Interviewer: The target is a response regulator transcription factor from Chloroflexota.

Target sequence: MQAARPSKAPREAAMAESPARILVVDDEPAMVGALSALLGEAGHRIVPAYDGREALDRFRAEAPDLVLLDLAMPGLDGAAVCRQLREESDVPIIVVSGERDAAVTVELLDLGADDYVRKPFRGDELLARLRAVLRRRESPAGGAGWTVDRRRHEIAWQGQAIPLTLIEHRLVQRLVEHAGEVVPQAELLAAGWPMERDPDPLWLKPHLVRVRDKLRDAGAPLPEAVRGVGHRIPAEDGQGSPGRNRPATESRPSRH

Starting minibinder: SDTLFKWAKKEFKKKVPDYKEYEKELDEFLKKIFDDSEGDLGIDLDDFVYKLQKFIEEVKKKNQ

This is the structural model for those sequences.
Amino acid sequence: MQAARPSKAPREAAMAESPARILVVDDEPAMVGALSALLGEAGHRIVPAYDGREALDRFRAEAPDLVLLDLAMPGLDGAAVCRQLREESDVPIIVVSGERDAAVTVELLDLGADDYVRKPFRGDELLARLRAVLRRRESPAGGAGWTVDRRRHEIAWQGQAIPLTLIEHRLVQRLVEHAGEVVPQAELLAAGWPMERDPDPLWLKPHLVRVRDKLRDAGAPLPEAVRGVGHRIPAEDGQGSPGRNRPATESRPSRH
Amino acid sequence: SDTLFKWAKKEFKKKVPDYKEYEKELDEFLKKIFDDSEGDLGIDLDDFVYKLQKFIEEVKKKNQ
């Protein structure tokens, strides 16, 4: 018996393009200009900032819905900016990083950055990640039941914190943030071991075994292997289900 | 959409005082980039900005 697979494409495109105010931080004016043009065409309002102090000033004055933080230039202390923003708010932060910024990227993700875009990147990739982050803000990560607190490195199911190691936390966070979607194995490896240039796929299984045990003990949804592709934590059904009485195949959730 | 194409033309106009003398060269340069890129959304933004800045520098050297 196969579950009906919800179609995401037509509705996702229409629903995901809600206008937002985006703070774009980069010390290269041409890059701010190009990003602003691209994001503005997608319907967003852009607040530029060219250094860390200006970024914090504009954040406080404009209350943006998302911060896009580029780490390409050495004059920008992205870790300090990210840390300060997180002290003041839960604003979504997407980091744009190059290969040389790998250590800083790990630090920023541990400080609670919401996603990153690795250089080189395409415009469609940036827009897709931006949509995903904004959608997660409108719906809590993974839907009802999951809570992800990036500042405290905590993940909870139905109010119960789940004791996770740092690697386990990174893996679960990525799976929960993409609940219902298959996260490719390479992406899980990059999330769990961001400092490794060539992570070994064999590292994943022992950690996922422990994750499954811990999530099972908490009564949380478990990651499922999707053979040859990656892993997925199931999303909750849309809500035709007031409680836990509906089969997973009953309707097309939604959020997606 | 040709948003980045239009943006690049505006950026060039700001940076190059004699921009009208180079409009054909700019159009050819941009069309080549966009022909190679599978459209606006497929373009490598970092590479695009770098290449545009280099093109502007080369034009400014010819003006000296």
């Amino acid at each position: 018996m196969q579950a009906a697979r919800p179609s995401k494409a037509p509705r996702e495109a229409a629903m995901a393009e809600s206008p937002a105010r985006i703070l774009v931080v980069d010390d290269e004016p041409a890059m701010v200009g190009a990003l602003s043009a691209l994001l503005g065409e997608a319907g967003h309002r852009i607040v530029p900032a060219y250094d860390g102090r200006e970024a914090l000033d504009r954040f406080r004055a404009e209350a943006p819905d998302l911060v896009l933080l580029d780490l390409a230039m050495p004059g920008l202390d992205g870790a300090a900016v990210c840390r300060q923003l997180r002290e003041e708010s839960d604003v979504p932060i997407i980091v744009v990083s190059g290969e040389r910024d790998a250590a800083v990227t790990v630090e920023l993700l541990d400080l609670g950055a919401d996603d990153y875009v690795r250089k080189p990147f395409r415009g469609d990739e940036l827009l897709a990640r931006l949509r995903a982050v904004l959608r997660r803000r409108e719906s809590p990560a993974g839907g009802a039941g999951w809570t992800v607190d990036r500042r405290r490195h905590e993940i909870a199911w139905q109010g119960q914190a789940i004791p996770l190691t740092l690697i386990e936390h990174r893996l679960v966070q990525r799976l929960v943030e993409h609940a219902g979607e298959v996260v490719p194995q390479a992406e899980l490896l990059a999330a769990g071991w961001p400092m490794e240039r060539d992570p070994d796929p064999l590292w994943l299984k022992p950690h996922l075994v422990r994750v499954r045990d811990k999530l099972r003990d908490a009564g949380a949804p478990l990651p499922e292997a999707v053979r040859g592709v990656g892993h997925r934590i199931p999303a909750e059904d849309g809500q035709g289900s007031p409680g836990r009485n509906r089969p997973a195949t009953e309707s097309r959730p939604s959020r997606h | 959409s040709d948003t980045l194409f239009k943006w690049a033309k505006k950026e060039f106009k700001k940076k190059v005082p004699d921009y009208k003398e180079y409009e054909k060269e700019l159009d050819e340069f941009l069309k080549k980039i966009f022909d190679d890129s599978e459209g606006d959304l497929g373009i490598d933004l970092d590479d695009f900005v770098y290449k545009l800045q280099k093109f502007i520098e080369e034009v400014k050297k010819k003006n000296q």

All structures and binding effects here are model predictions, not experimental measurements.

The first trial is D44G/L45Y. What happens?

Designer: Predicted affinity falls. In the starting binder, Asp44 rests against target Pro120, while Leu45 contacts target Met31 and Phe121 and forms a backbone hydrogen bond with the latter. The mutant has no reliable pose. Tyrosine may be too bulky, or glycine may loosen the loop, and the starting design remains the current lead.

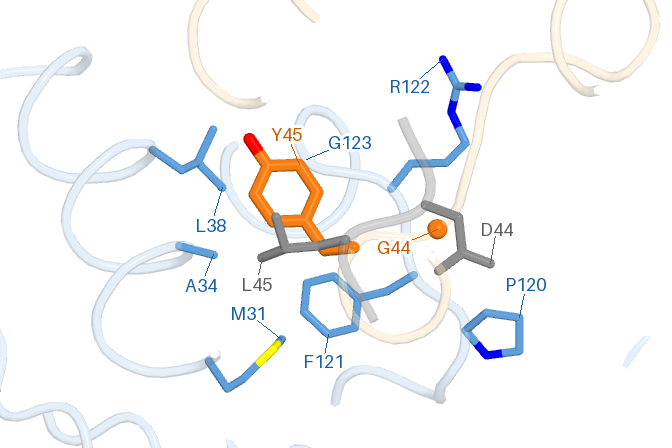
L45Y and D44G near target Met31, Pro120 and Phe121, with old side chains gray, new ones orange and target residues blue. These views use one predicted model apiece and draw its polar contacts as dashes; the discussion ignores those that don't recur across predictions.

Interviewer: What about I43V/V49L?

Designer: Predicted affinity holds about level, so neither mutation is kept. Leu49, in the binder's third helix, adds target Ala34 to valine's contacts with Ala30 and Met31. However, Val43 loses the backbone bond to target Gly123, and polar links to target Glu28, Glu41 and Lys119 disappear. These losses may cancel the extra packing.

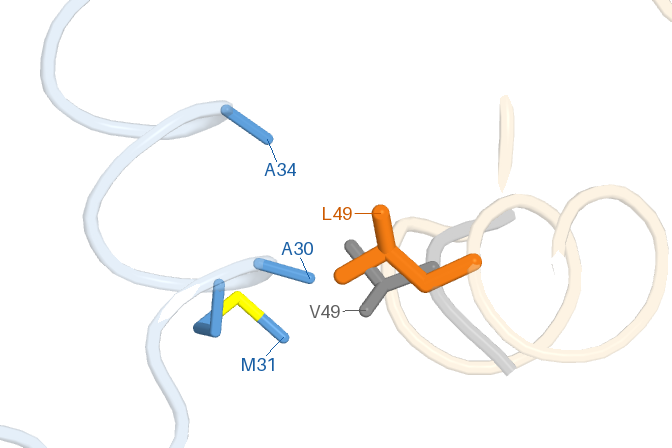
V49L beside target Ala30, Met31 and Ala34.

Interviewer: How does G42Q/L45R fare?

Designer: Predicted affinity falls sharply. The binder's loop residue Gly42 originally bonds through its backbone to target Arg122, but the mutant's contacts are uncertain. Arginine at 45 brings a charge to a position facing the target's nonpolar Met31 and Phe121, a likely penalty, though glutamine may also disturb the loop.

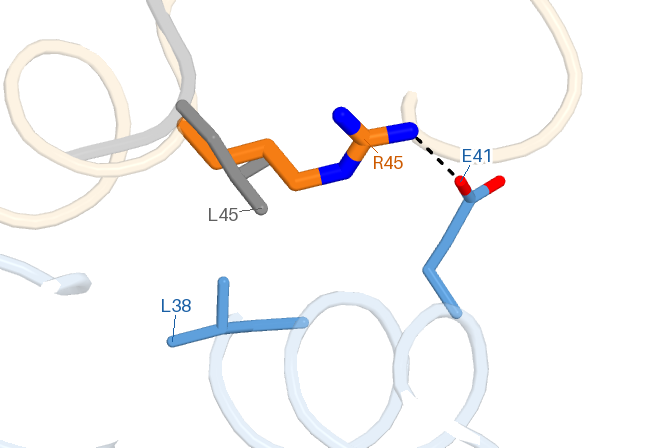
L45R with target Leu38 and Glu41, the old binder superimposed on the new pose.

Interviewer: And T3H/E11L/G42W?

Designer: There is another large fall in predicted affinity. In the binder's first helix, Thr3 lies against target Ala37 and hydrogen-bonds to Glu41, while Glu11 only grazes target Ala30. Histidine at 3 or tryptophan at 42 could crowd the interface, but without a dependable pose the cause stays open.

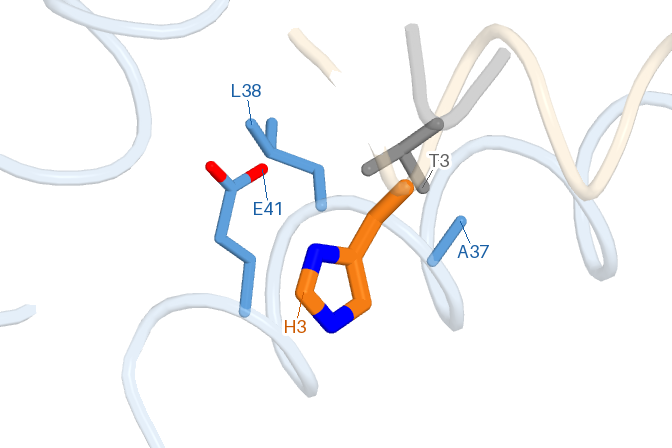
T3H near target Ala37, Leu38 and Glu41.

Interviewer: What does E11M/L45W do?

Designer: Predicted affinity falls steeply, and the binder cannot be placed with confidence. Since its Glu11 contributes little contact, I suspect Trp45. Like tyrosine, it has a broad, rigid side chain that may not fit where leucine meets target Met31 and Phe121.

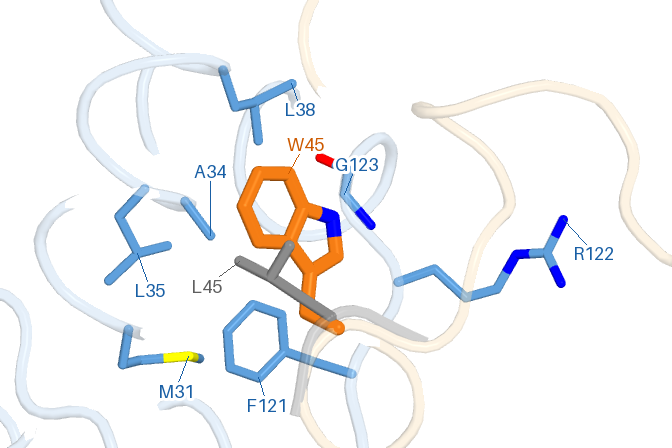
L45W among target Met31, Leu35, Leu38 and Phe121.

Interviewer: What comes of W7M/E38N?

Designer: Predicted affinity falls. The binder's Trp7 covers target Ala30, Gly33, Ala34 and Ala37 and hydrogen-bonds to the Gly33 backbone, whereas its loop residue Glu38 merely brushes target Arg122. Such small target residues leave a shallow helical face that a flat ring probably covers better than methionine does, although the new pose is too uncertain to confirm it.

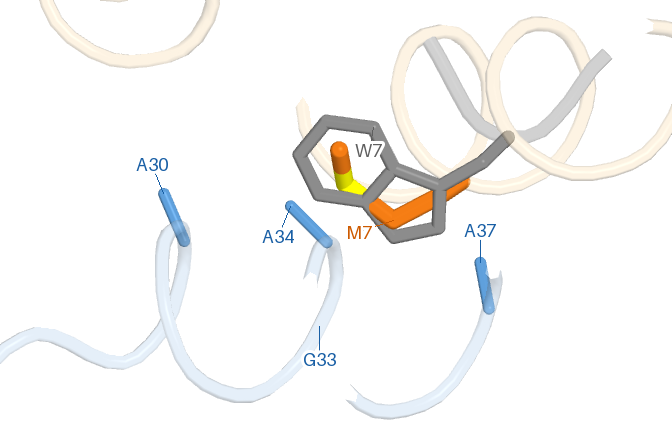
W7M opposite target Ala30, Gly33, Ala34 and Ala37.

Interviewer: How about I43R/Q53K?

Designer: Predicted affinity is essentially unchanged. The binder's Lys53 replaces glutamine's hydrogen bond to target Glu28 with a salt bridge. Its Arg43 loses the backbone bond to target Gly123 and puts a positive charge near target Arg122, which also gains a salt bridge from binder Asp40. Gains and losses may balance, and the pair is not carried forward.

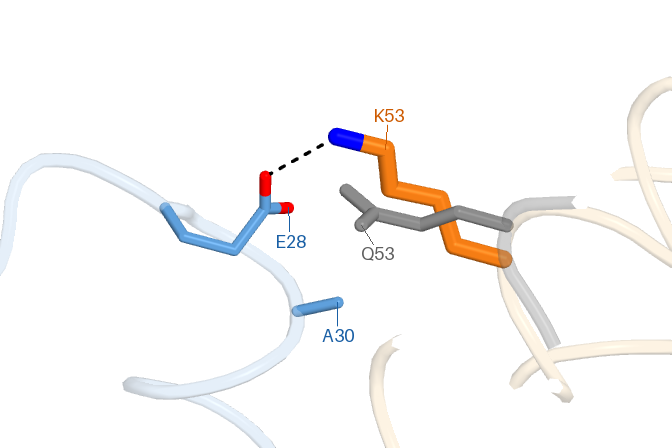
Q53K beside target Glu28 and Ala30.

Interviewer: What is the result of T3R/W7L?

Designer: A large fall in predicted affinity, with no trustworthy pose. The binder gives up both its ring over the target's alanine-rich face and the threonine that contacts target Ala37 and Glu41. Arginine could in principle pair with that glutamate, but nothing shows that it does. The starting design is still the current lead.

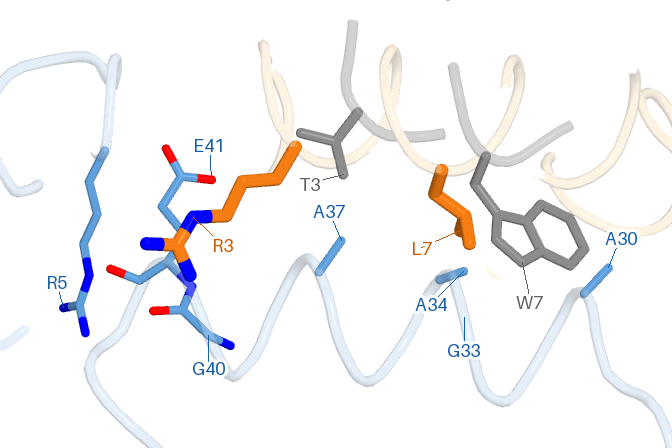
W7L and T3R with target Ala30, Gly33, Ala34, Ala37 and Glu41.

Interviewer: What happens with G42S/D46Q?

Designer: Predicted affinity rises, and this becomes the current lead. Binder Gln46 stays against target Lys119 but lacks aspartate's salt bridge and its Met31 contact. Ser42 only skims target Arg122 and Asp124, without glycine's backbone bond. Elsewhere, binder Leu41 gains contact with target Leu38, while other links are lost, including binder Ile43's bond to target Gly123. These contacts do not readily explain the gain.

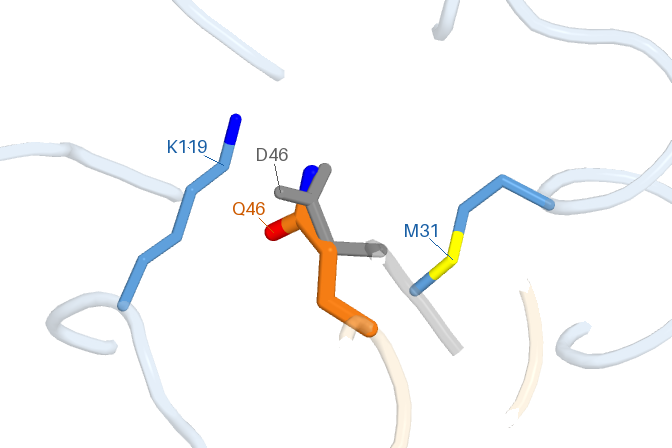
D46Q next to target Met31 and Lys119.

Interviewer: From there, what does S42T/I43L give?

Designer: Predicted affinity falls. Both loop positions touch the target only lightly in the current lead. Leu43 remains peripheral and Thr42 gains a backbone bond to target Gly123, but binder Leu41 loses its backbone bonds to target Gly123 and Asp124, along with its Leu38 contact. The loop seems to trade a better attachment for a poorer one.

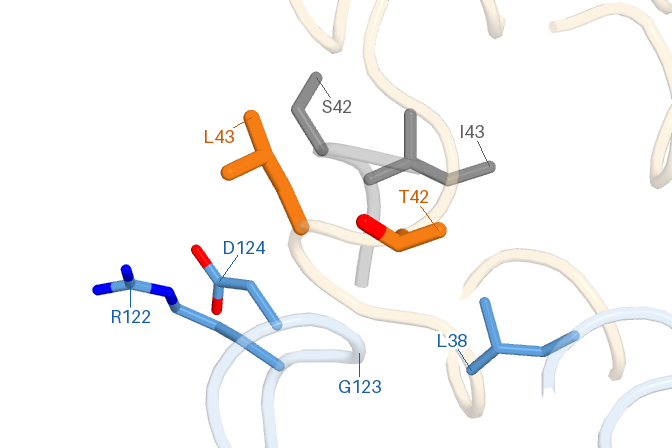
S42T and I43L near target Arg122, Gly123 and Asp124, with the old binder overlaid on the new pose.

Interviewer: And T3A/W7F?

Designer: This pair raises predicted affinity, so both mutations join the current lead. Binder Phe7 covers the same target Ala30, Gly33, Ala34 and Ala37 as tryptophan, without the hydrogen bond, suggesting that the ring matters more than that bond. Ala3 keeps threonine's contacts and adds target Leu38, and binder Leu4 regains target Ala34. Smaller side chains may let the helices settle together, even though binder Asp2 and Asp40 now approach the like-charged target Glu41.

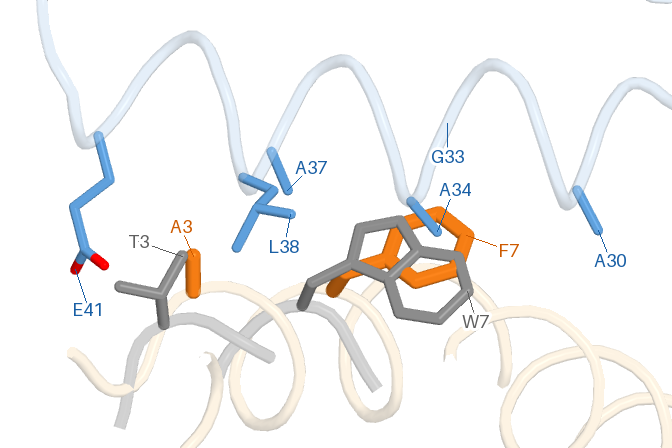
W7F and T3A along target Ala30, Gly33, Ala34, Ala37, Leu38 and Glu41.

Interviewer: How does I43V/L45M/Q53K turn out?

Designer: Predicted affinity rises, and all three are carried forward. Binder Met45 retains leucine's contacts with target Met31, Leu35 and Phe121, including the backbone bond, and also reaches Ala34, Leu38, Arg122 and Gly123. Its flexible, unbranched chain seems suited to this space between the target's helix and loop. Lys53 forms a salt bridge with target Glu28, while Val43 stays marginal. I43V and Q53K each appeared in a neutral trial, which points toward methionine without isolating it.

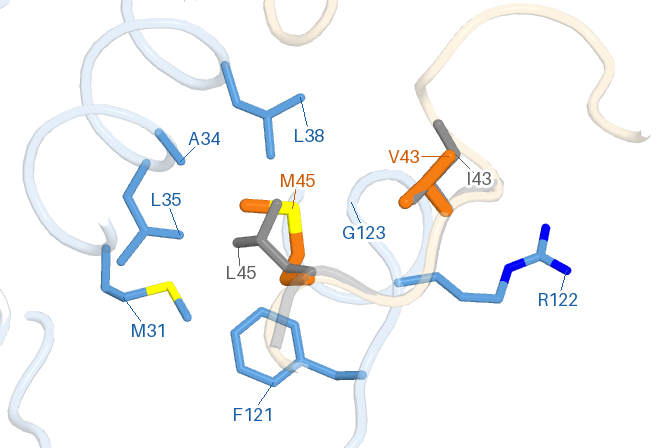
L45M and I43V with target Met31, Ala34, Leu35, Leu38 and Phe121 through Gly123.

Interviewer: What about K10E/K15Q/K60R?

Designer: Predicted affinity hardly moves, and the current lead stays. These positions in the binder's first and third helices make no lasting target contact before or after, which probably explains why even a charge reversal matters little.

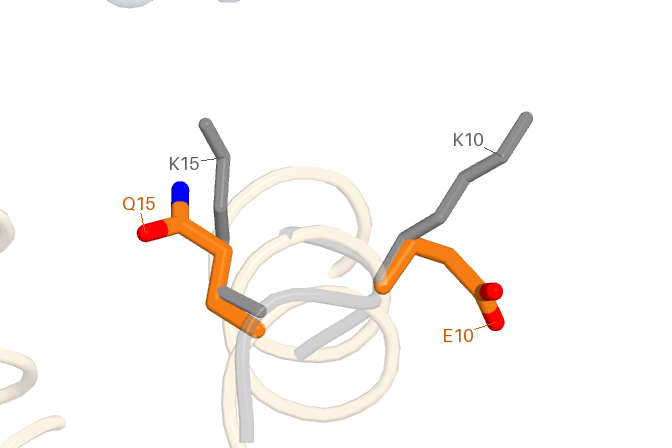
K10E and K15Q, with no target residue near enough to draw.

Interviewer: What follows from L41M/D44E?

Designer: A fall in predicted affinity. Binder Met41 preserves leucine's backbone bonds and its contacts with target Asp124 and Leu127, and adds Leu38. Glu44 leans on target Pro120, which aspartate now only grazes. Binder Met45 does lose target Arg122, but the contacts offer no clear explanation.

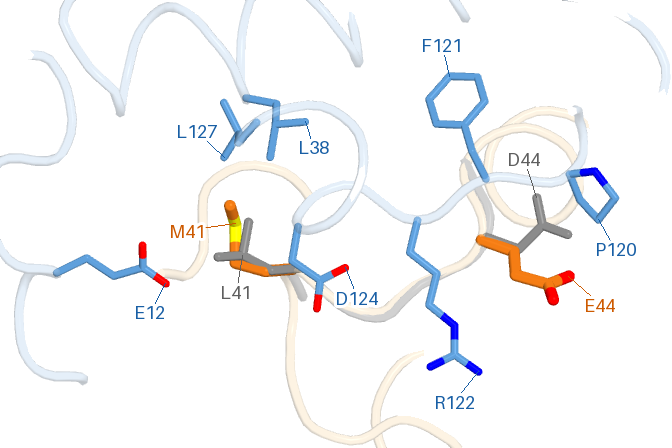
L41M and D44E near target Leu38, Pro120, Asp124 and Leu127, the old binder aligned onto the new pose.

Interviewer: And S42Y/D44V/Q46Y?

Designer: Predicted affinity falls a long way, despite added contacts. Binder Tyr42 settles against target Arg122 and Asp124, and Val44 against Pro120. Tyr46 hydrogen-bonds to target Asp26 and Asp70 but loses the bond that Gln46 makes to the Phe121 backbone in the current lead. Binder Leu41 and Met45 also lose target Leu127 and Arg122, respectively. The bulky rings may unsettle packing that is worth more than their own contacts.

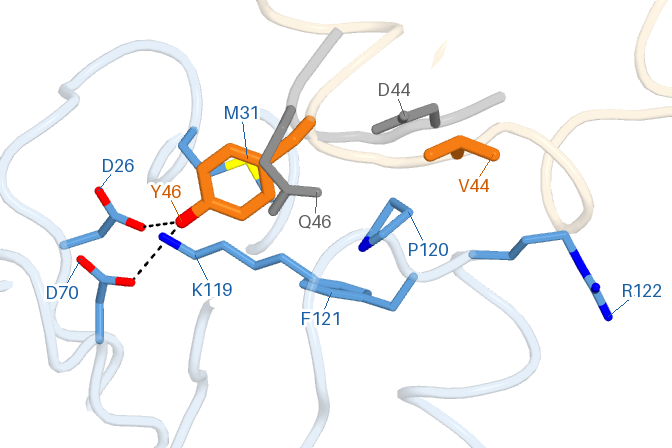
Q46Y and D44V with target Asp26, Met31, Asp70, Lys119, Pro120 and Phe121.

Interviewer: How does A3T/F7I do?

Designer: Predicted affinity falls heavily, and no convincing pose emerges. Threonine at binder position 3 sits against target Ala37 and Glu41 in earlier designs, so Ile7 is the likelier cause. Its branched side chain probably cannot cover the surface around target Gly33 as phenylalanine does, consistent with the methionine and leucine trials there.

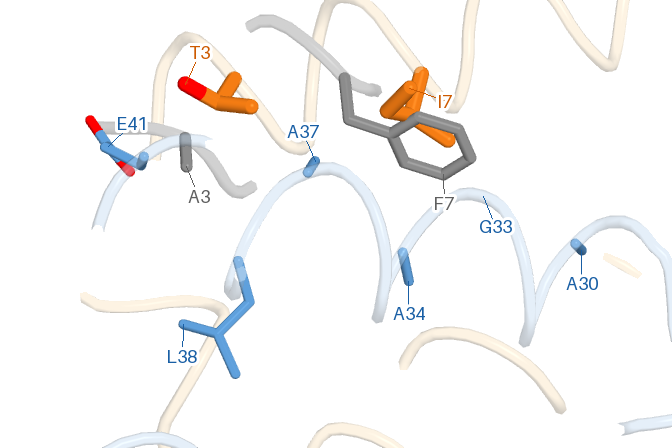
F7I and A3T facing target Ala30, Gly33, Ala34, Ala37 and Glu41.

Interviewer: What does Q46I/V49D bring?

Designer: A steep fall in predicted affinity, with the new contacts unresolved. Isoleucine at binder position 46 cannot make glutamine's side-chain hydrogen bond to the target Phe121 backbone. Asp49 puts a charge where valine meets target Ala30 and Met31, and shedding water there would be costly. Either mutation could be responsible.

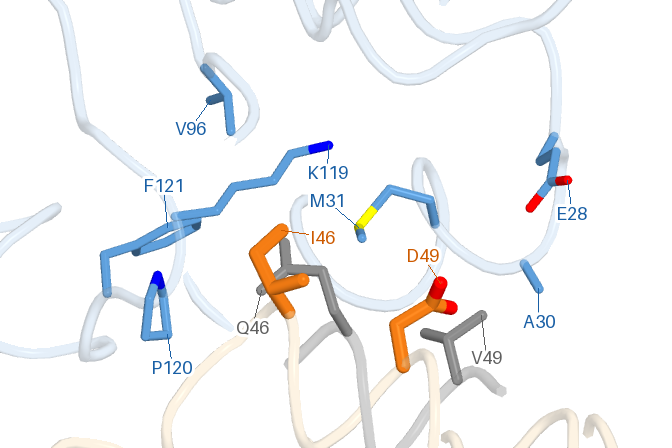
Q46I and V49D near target Ala30, Met31, Lys119 and Phe121.

Interviewer: And D2G/L41R?

Designer: Predicted affinity stays about the same, so the current lead is retained. Gly2 removes a negative binder charge near target Glu41, and Arg41 forms a salt bridge with that glutamate. Arginine also keeps leucine's backbone bonds and its contacts with target Asp124 and Leu127. Its long stem may stand in for leucine, but the better charge pairing brings no evident gain.

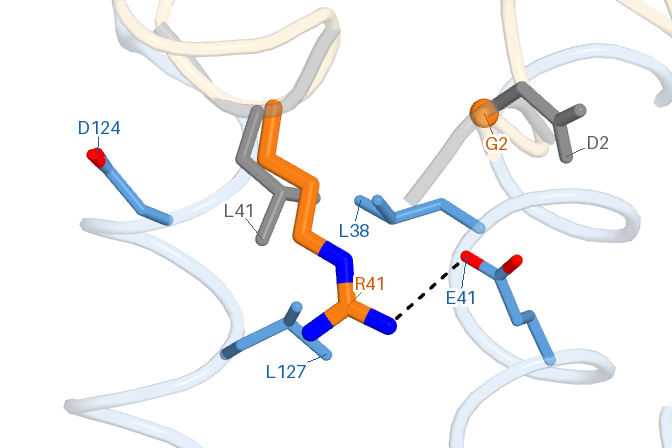
L41R and D2G with target Leu38, Glu41, Asp124 and Leu127.

Interviewer: Which design is best overall?

Designer: The one carrying T3A/W7F/G42S/I43V/L45M/D46Q/Q53K. Its predicted affinity is far above the starting design's, and its interface is modelled with confidence.

Final sequence: SDALFKFAKKEFKKKVPDYKEYEKELDEFLKKIFDDSEGDLSVDMQDFVYKLKKFIEEVKKKNQ

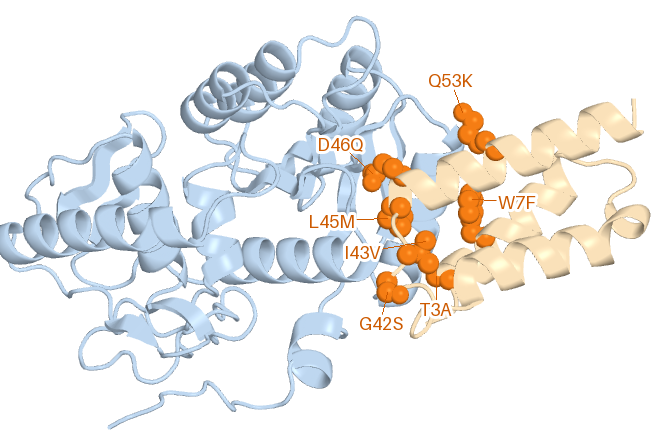
The whole final complex, with the target pale blue, the binder pale orange and side chains that differ from the start as orange spheres.

Interviewer: What does this target want from a binder?

Designer: Every trial combines mutations, so individual preferences are inferences. The predictions favor an aromatic ring at binder position 7 over the target's Ala30 to Ala37 face, best as phenylalanine paired with a small alanine at 3. They favor flexible, nonpolar methionine at 45, between that helix and target Phe121, and a nonpolar residue at 49. Around this core, they favor glutamine at 46 beside target Lys119, lysine at 53 opposite target Glu28, and a small residue at 42, in a loop that preserves position 41's backbone bonds to target Gly123 and Asp124.

They disfavor losing the ring at 7, large rings or a charge at 45, bulk at 3 or 42, tyrosine or isoleucine at 46, and aspartate at 49. Extra contacts are not expected to help if they come at the expense of that core packing or the loop's backbone bonds.